# Side-chain replacements in a nanobody designed against a thioesterase domain

The starting design was a 115-residue nanobody (VHH) modelled against a thioesterase domain-containing protein from Pseudomonadota. All structures and binding effects described here were computed, not measured.

Target: MSERFFEAIAAGKLPPPECAKTLGLEIIAYDLDAHTVELGFDGKPEFANPIGIVQGGFLSAMLDDCMGLASATMMNVGEFAPTLALNVQFHRPAKIGKLKGFGRVTMRGKEIFHLAGELFQDDKLVATANATSLFRKIAL

Starting design: EVQLVESGGGLVQTGDSLRLSCAASGSSIVVLTMAWFRQAPGKQRELVARVTWDDSTEYADFAKVRFTISRDTAKQTVYLQMSSLRPEDTAVYYCAVYLSRRTYWGQGTQVTVSS

The predicted pose of the binder on its target:
Amino acid sequence: MSERFFEAIAAGKLPPPECAKTLGLEIIAYDLDAHTVELGFDGKPEFANPIGIVQGGFLSAMLDDCMGLASATMMNVGEFAPTLALNVQFHRPAKIGKLKGFGRVTMRGKEIFHLAGELFQDDKLVATANATSLFRKIAL
Amino acid sequence: EVQLVESGGGLVQTGDSLRLSCAASGSSIVVLTMAWFRQAPGKQRELVARVTWDDSTEYADFAKVRFTISRDTAKQTVYLQMSSLRPEDTAVYYCAVYLSRRTYWGQGTQVTVSS
């Protein structure tokens, strides 16, 4: 039987991906019934423009992680869902420092995940996103 | 709602060890990042130790040598092993998780270290 993705994470069986290290990803919690995740991120100095505002491209990568891990609540090890479309709205500038992200599955079709994400800093909404992704298996 | 229940506190003597436990329950949420805080009389709560999803740990300076945080994700339980206890470690010890922009706290467990 294939092991559920988040069961493997909880058991310490999966190494963090390199992009997660770059973004300072922390998995705080997940919910397999609601298909949600709560994550932490580092808004590092190297992500910021000269006045200390984290560039939107890095915030978009954080939101993509929120939504990708939300889809993983419905997947086994060896399954993945590459992003097809990512739409981000920026509401507030983000400073260098910690961010909190949330991801959820809003709907799952036969092959398509519909996803939503939110990113906060200091308990204020910084950005929101919607995405679609395509369910795939890695091997035969 | 996540509920946190601590146990393992008590009255001990200088140099003793204690192991605190905190179990998370009451919700379909699985928590991977958990922390211990303490509050001595008349002082603010302060971080003791924190453990994250990849088993990385963070310790306050006073705890780095003498205390060890660990977790058992299958039991949704976090532990604090305290060694070489001193009277200065006397405090109420709280388990904490930070979810949905708020901190959930346990009821606290008293640790009292006598001379």

Residues are numbered sequentially along each chain, without an antibody numbering scheme. The binder's CDR1 lay along a target strand, with Val30 pairing backbone to backbone with target Tyr30, and Leu32 and Thr33 with target Ile28. In CDR2, Arg50 formed a salt bridge with target Glu26, and Trp53 packed against target Ile9, Pro16, Glu26 and Ile27. CDR3 reached target Glu38, Lys100, Phe120 and Asp123. Each trial modified the best design so far, called the template, and was compared with it.

## 1. Thr33 to Tyr

Predicted affinity for the target following Thr33 to Tyr decreased sharply relative to the template. The CDR1 threonine had hydrogen-bonded to target Glu26 and the backbones of Ile27 and Ile28, whereas tyrosine only packed on Ile28. The binder's Arg50 also lost its salt bridge, although Arg101 gained one with target Asp123. The ring was probably too bulky for close strand pairing.

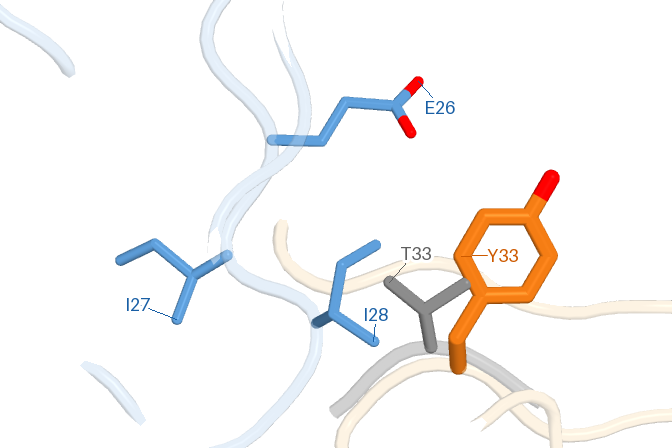
Thr33 to Tyr beside target Glu26, Ile27 and Ile28, with the old side chain gray, the new one orange and target residues blue. The close-ups each come from a single predicted structure, whose polar contacts are dashed; some don't hold up in repeat predictions, and the text doesn't count them.

## 2. Val31 to Ala and Ser100 to Pro

Together, Val31 to Ala in CDR1 and Ser100 to Pro in CDR3 strongly disfavored predicted binding, and the complex could not be modelled reliably. Valine had only grazed target Ile28 and Ala29, while the serine backbone had hydrogen-bonded to target Glu38. Proline lacks an amide hydrogen and might have prevented that bond, but neither replacement was tested alone.

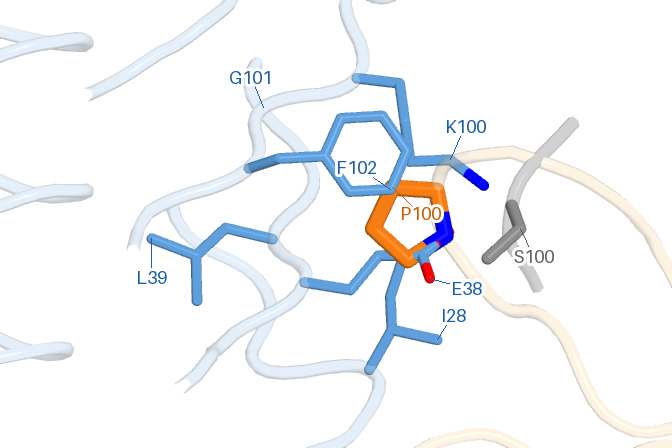
Ser100 to Pro, laid onto the template's pose, near target Glu38, Lys100 and Phe102.

## 3. Ser28 to Tyr and Leu99 to Asn

Predicted binding under Ser28 to Tyr and Leu99 to Asn was severely impaired, with no dependable placement of the binder. The CDR1 serine had hydrogen-bonded to target Asp31 and rested on Asp33, and the CDR3 leucine had packed on target Glu38. Added bulk at the first site or added polarity at the second could have been responsible.

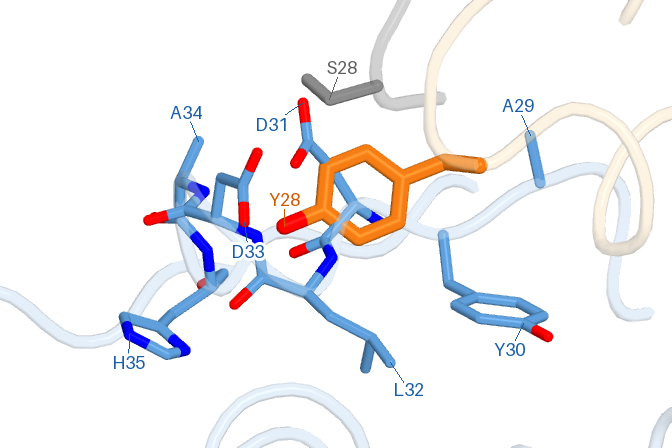
Ser28 to Tyr, superimposed on the template's pose, near target Tyr30, Asp31 and Asp33.

## 4. Arg50 to His

When Arg50 to His was introduced into the template, predicted binding declined. The salt bridge from CDR2 to target Glu26 disappeared, and histidine made no persistent contact. Shorter and mostly uncharged, it presumably could not engage the carboxylate.

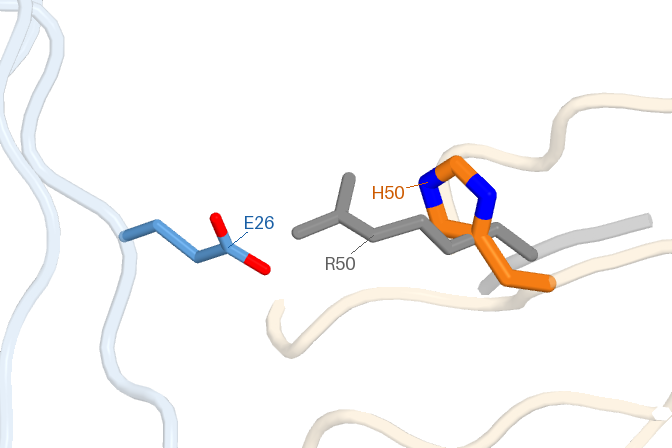
Arg50 to His, shown with target Glu26.

## 5. Arg50 to Tyr

Computed affinity following Arg50 to Tyr fell below that of the template. Tyrosine likewise found no lasting partner in place of target Glu26, and the binder's Leu32 lost its packing on target Ala10. Both results suggested that this position needed arginine's charge and reach.

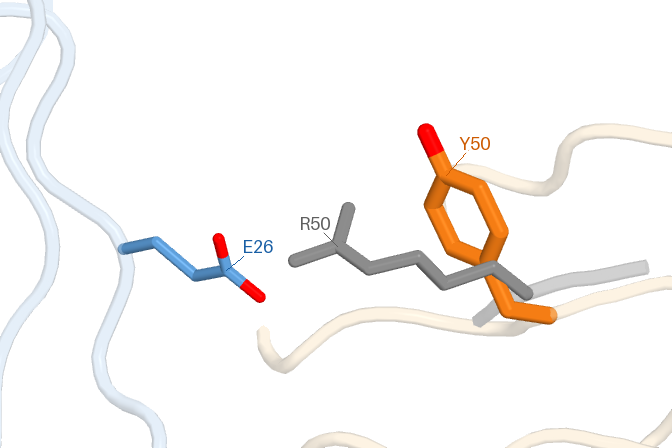
Arg50 to Tyr, shown with target Glu26.

## 6. Ser28 to Thr

Ser28 to Thr in CDR1 favored predicted binding, and the variant became the template. Threonine kept the hydrogen bond to target Asp31 and the packing on Asp33, while the binder's Arg101 ceased to pack on target Asp123. These contacts did not explain the gain, though β-branching may have steadied the loop while preserving the hydroxyl.

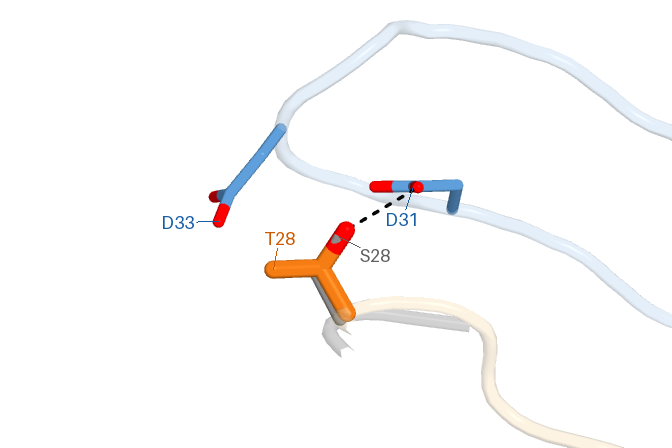
Ser28 to Thr beside target Asp31 and Asp33.

## 7. Leu32 to Ile and Arg50 to Leu

Modelled binding under Leu32 to Ile and Arg50 to Leu was greatly impaired. Isoleucine retained the packing on target Ile27 and Tyr30 and the backbone bond to Ile28. Leucine at position 50 removed a like-charge approach to target Lys98, but also the salt bridge to Glu26. Elsewhere, the binder's Trp53 left target Ile9, and Ser100 lost a hydrogen bond to target Glu38. The missing bridge probably contributed, but the effects were not separated.

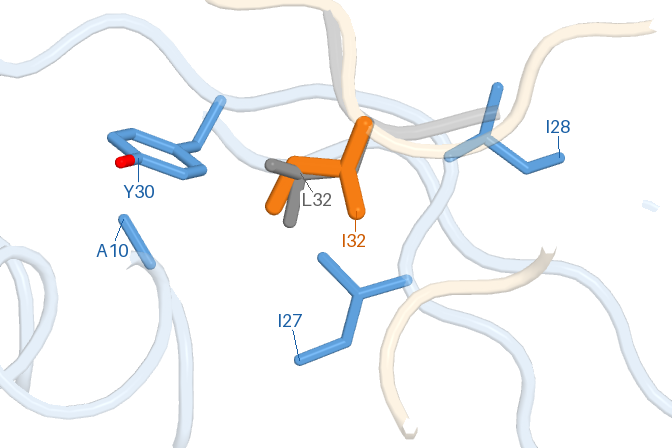
Leu32 to Ile among target Ala10, Ile27, Ile28 and Tyr30.

## 8. Thr33 to Asn

When Thr33 to Asn was introduced, predicted binding weakened. Asparagine still hydrogen-bonded to target Glu26 but lost the backbone bonds to Ile27 and Ile28 and the packing on Ile28. As with tyrosine, the binder's Arg50 lost its salt bridge. Threonine's compact, strand-favoring shape appeared to matter beyond its polarity.

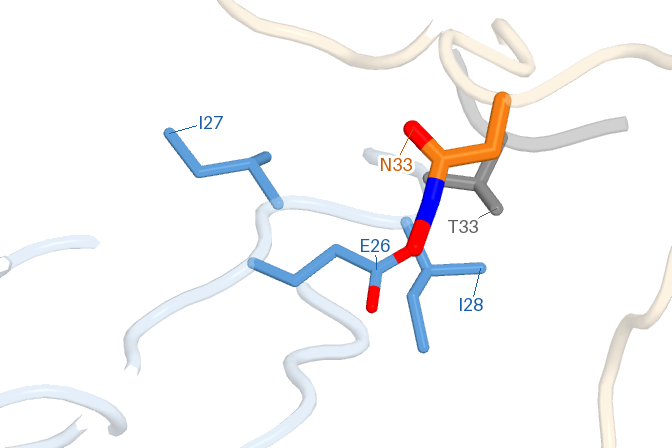
Thr33 to Asn beside target Glu26, Ile27 and Ile28.

## 9. Val31 to Ile

Predicted affinity following Val31 to Ile increased, and the replacement was carried forward. Both side chains made only glancing contact with target Ile28 and Ala29, so no new interaction accounted for the gain. Isoleucine may have added a little hydrophobic cover while keeping the β-branching that suits an extended backbone.

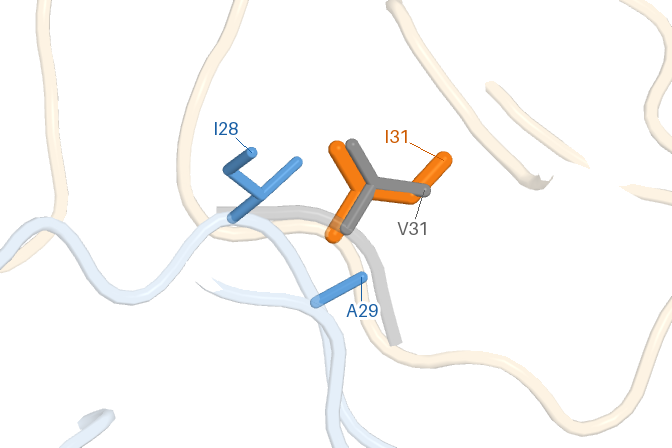
Val31 to Ile near target Ile28 and Ala29.

## 10. Leu99 to Asn

Leu99 to Asn in CDR3 strongly disfavored modelled binding. Leucine had lightly touched target Ile28, Ala29 and Glu38. Asparagine packed on Glu38, and the binder's Ser100 gained contact with target Lys100, so the contacts offered little explanation. A polar amide may have been costly near the nonpolar target residues. This replacement alone could have accounted for much of the loss in trial 3.

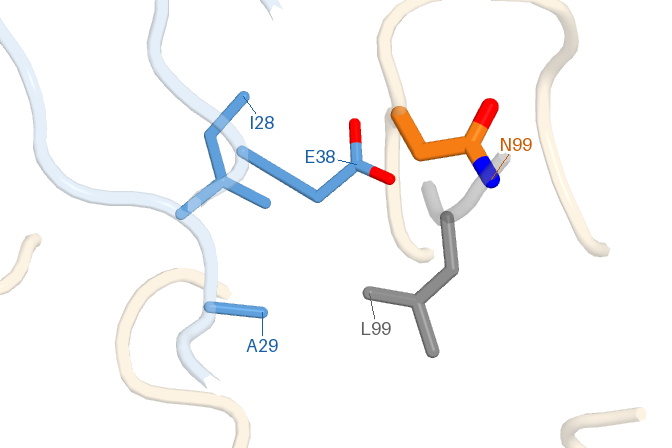
Leu99 to Asn near target Ile28, Ala29 and Glu38.

## 11. Leu32 to Thr

Predicted binding under Leu32 to Thr was severely impaired. Threonine kept the strand pairing and the contact with target Tyr30, and added hydrogen bonds to the backbones of target Ile27 and Ile28. However, it no longer packed on target Ala10 or Ile27. The new polar bonds apparently could not compensate for an underfilled hydrophobic site.

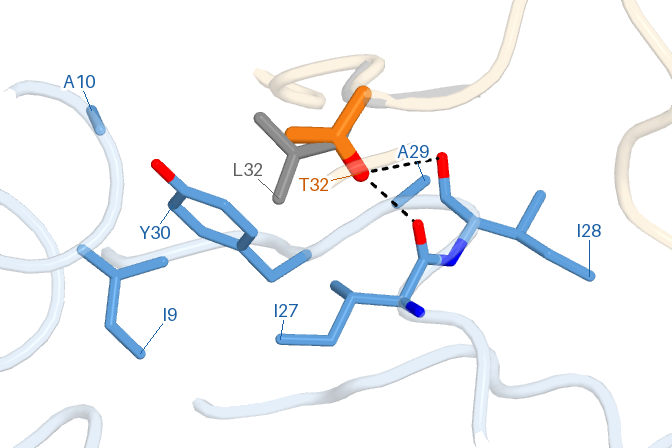
Leu32 to Thr among target Ala10, Ile27, Ile28 and Tyr30.

## 12. Thr28 to Ile

When Thr28 to Ile was introduced into the template, computed binding declined. Isoleucine packed on target Asp31 and Asp33 but could not hydrogen-bond to Asp31. Since it is also β-branched, the loss pointed to the hydroxyl as important beside these acidic residues.

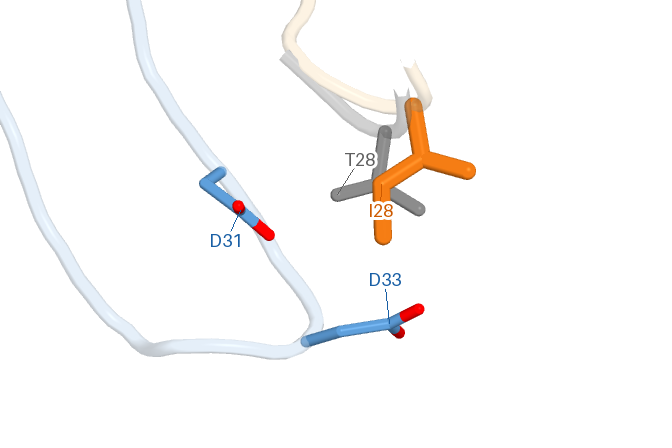
Thr28 to Ile beside target Asp31 and Asp33.

## 13. Val30 to Ile and Thr103 to His

Predicted affinity following Val30 to Ile and Thr103 to His increased, and both entered the template. In CDR1, isoleucine preserved the backbone pairing and packing with target Tyr30. In CDR3, threonine had made no stable contact, whereas histidine hydrogen-bonded to target Asp123. That bond was a plausible source of the gain, although the pairing prevented firm attribution.

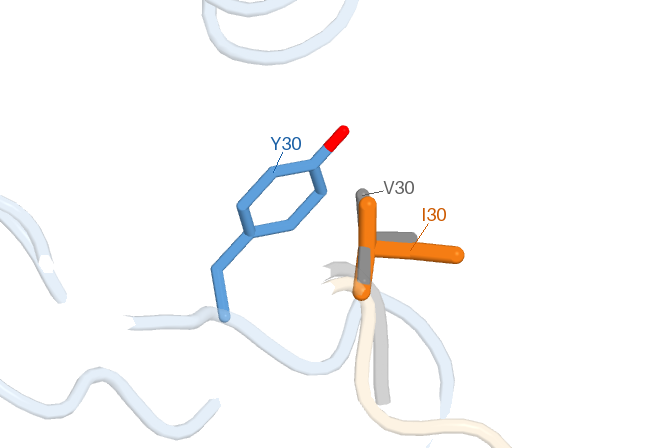
Val30 to Ile against target Tyr30.

## 14. Thr28 to Tyr and Leu99 to Gln

Thr28 to Tyr with Leu99 to Gln heavily disfavored predicted binding and left the binder's position uncertain. Threonine had engaged target Asp31 and Asp33, and leucine had packed on target Glu38. As in trial 3, a bulky ring at position 28 accompanied an amide at position 99, and either could have been disruptive.

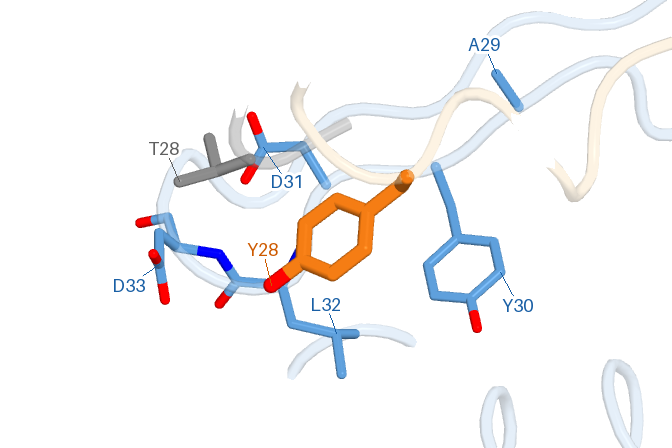
Thr28 to Tyr, overlaid on the template's pose, near target Tyr30, Asp31 and Asp33.

## 15. Leu32 to Phe

Modelled binding under Leu32 to Phe was greatly impaired. Phenylalanine kept leucine's contacts and added packing on target Ile9 and Ile28. In CDR3, however, Leu99 lost its packing on target Glu38, and Ser100 lost a hydrogen bond to Glu38 and its contact with target Phe120. The ring may have overfilled the site and shifted the binder.

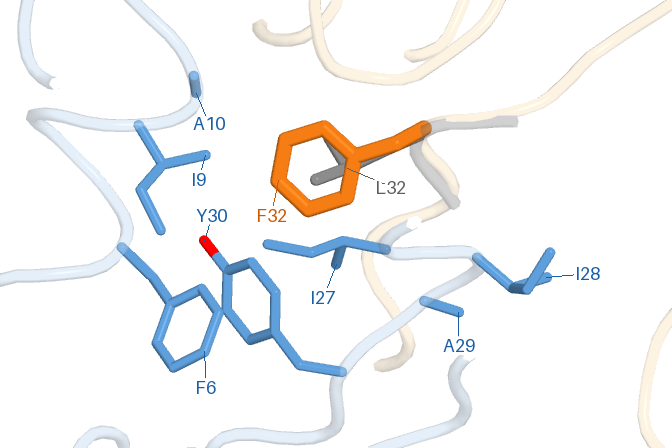
Leu32 to Phe among target Ile9, Ala10, Ile27, Ile28 and Tyr30.

## 16. Asp54 to Lys and Leu99 to Val

When Asp54 to Lys and Leu99 to Val were introduced, predicted binding declined. In CDR2, lysine reached target Pro16, where aspartate had had no regular partner. The shorter valine only brushed target Glu38, on which leucine had packed. The binder's Tyr98 gained a hydrogen bond to target Asp123, but His103 lost its own, and Ser100 left target Phe120. CDR3 may have been seated less well, though neither replacement was isolated.

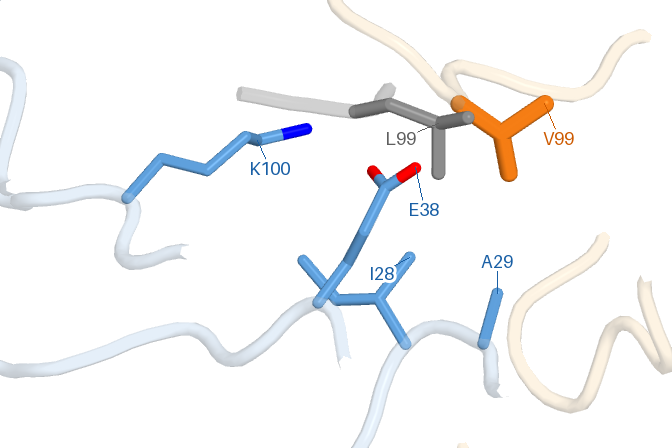
Leu99 to Val near target Ile28, Ala29, Glu38 and Lys100.

## 17. Leu99 to Asn and Ser100 to Met

Computed affinity following Leu99 to Asn and Ser100 to Met decreased sharply. Asparagine added a hydrogen bond to target Glu38. Methionine packed on target Phe102 but gave up serine's hydrogen bonds to Glu38 and its contact with Phe120, and the binder's His103 lost its bond to target Asp123. Because Leu99 to Asn had been very unfavorable alone, methionine's share remained unclear.

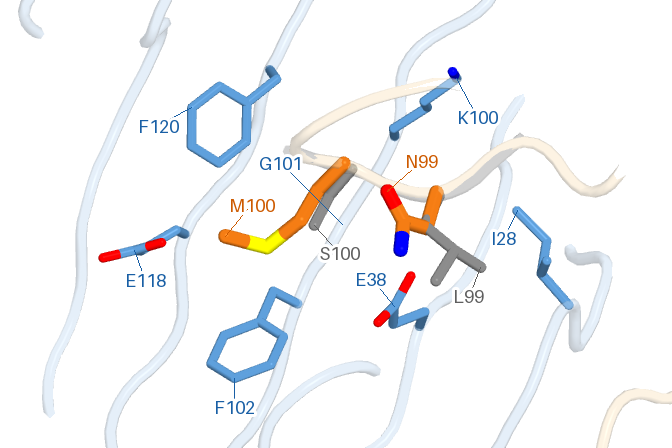
Ser100 to Met and Leu99 to Asn near target Glu38, Phe102 and Phe120.

## 18. Ile30 to Val and Tyr98 to His

Ile30 to Val with Tyr98 to His had an essentially neutral influence on predicted binding, and the template was retained. Valine matched isoleucine's contacts with target Tyr30, and histidine, like tyrosine, only skimmed target Ile28 and Lys100. Unless opposing effects cancelled, both positions tolerated these changes, which would be consistent with His103 having supplied the gain in trial 13.

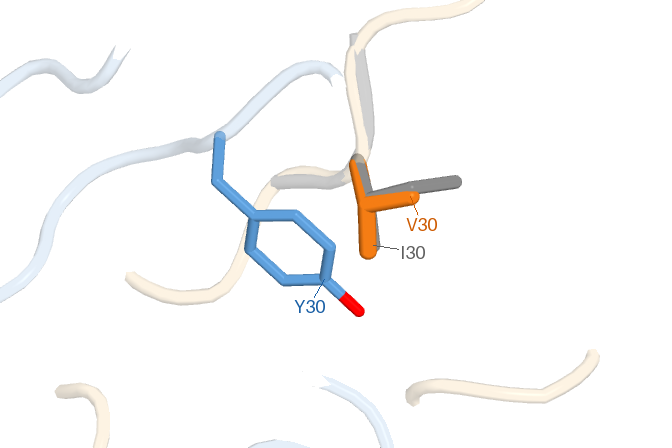
Ile30 to Val against target Tyr30.

## The final design and the target's preferences

The best design came from trial 13 and carried Ser28 to Thr, Val30 to Ile, Val31 to Ile and Thr103 to His. Its predicted binding was far better than that of the starting design, and its interface was modelled with confidence.

Final design: EVQLVESGGGLVQTGDSLRLSCAASGSTIIILTMAWFRQAPGKQRELVARVTWDDSTEYADFAKVRFTISRDTAKQTVYLQMSSLRPEDTAVYYCAVYLSRRHYWGQGTQVTVSS

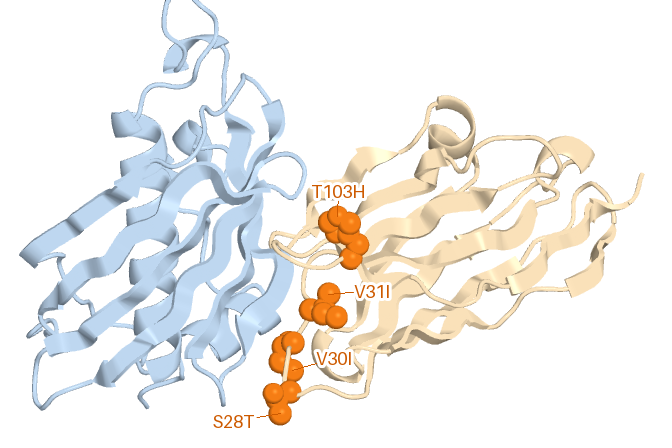
The final complex, with the target pale blue, the binder pale orange and side chains that differ from the start as orange spheres.

The predictions favored a CDR1 paired closely with the target strand from Ile27 to Tyr30. In the binder, this meant a small hydroxyl residue at position 28, preferably threonine, for target Asp31, with isoleucine or valine at 30 and isoleucine at 31. Leucine suited position 32, against target Ala10, Ile27 and Tyr30, and threonine at 33 maintained the backbone bonds.

In CDR2, the predictions favored Arg50 opposite target Glu26. In CDR3, they supported Leu99 and, less directly, Ser100 at target Glu38 and His103 at target Asp123. The binder's Trp53 covered the surface around target Ile9 and Pro16, and Arg101 formed a salt bridge with target Glu118 and packed on Phe120, but neither was varied.

The predictions argued against aromatic rings at binder positions 32 and 33, polar replacements at 32 and 99, and removal of the hydroxyl at 28 or the charge at 50. Additional contacts did not help when the strand pairing, hydrophobic fit or CDR3 anchoring was lost.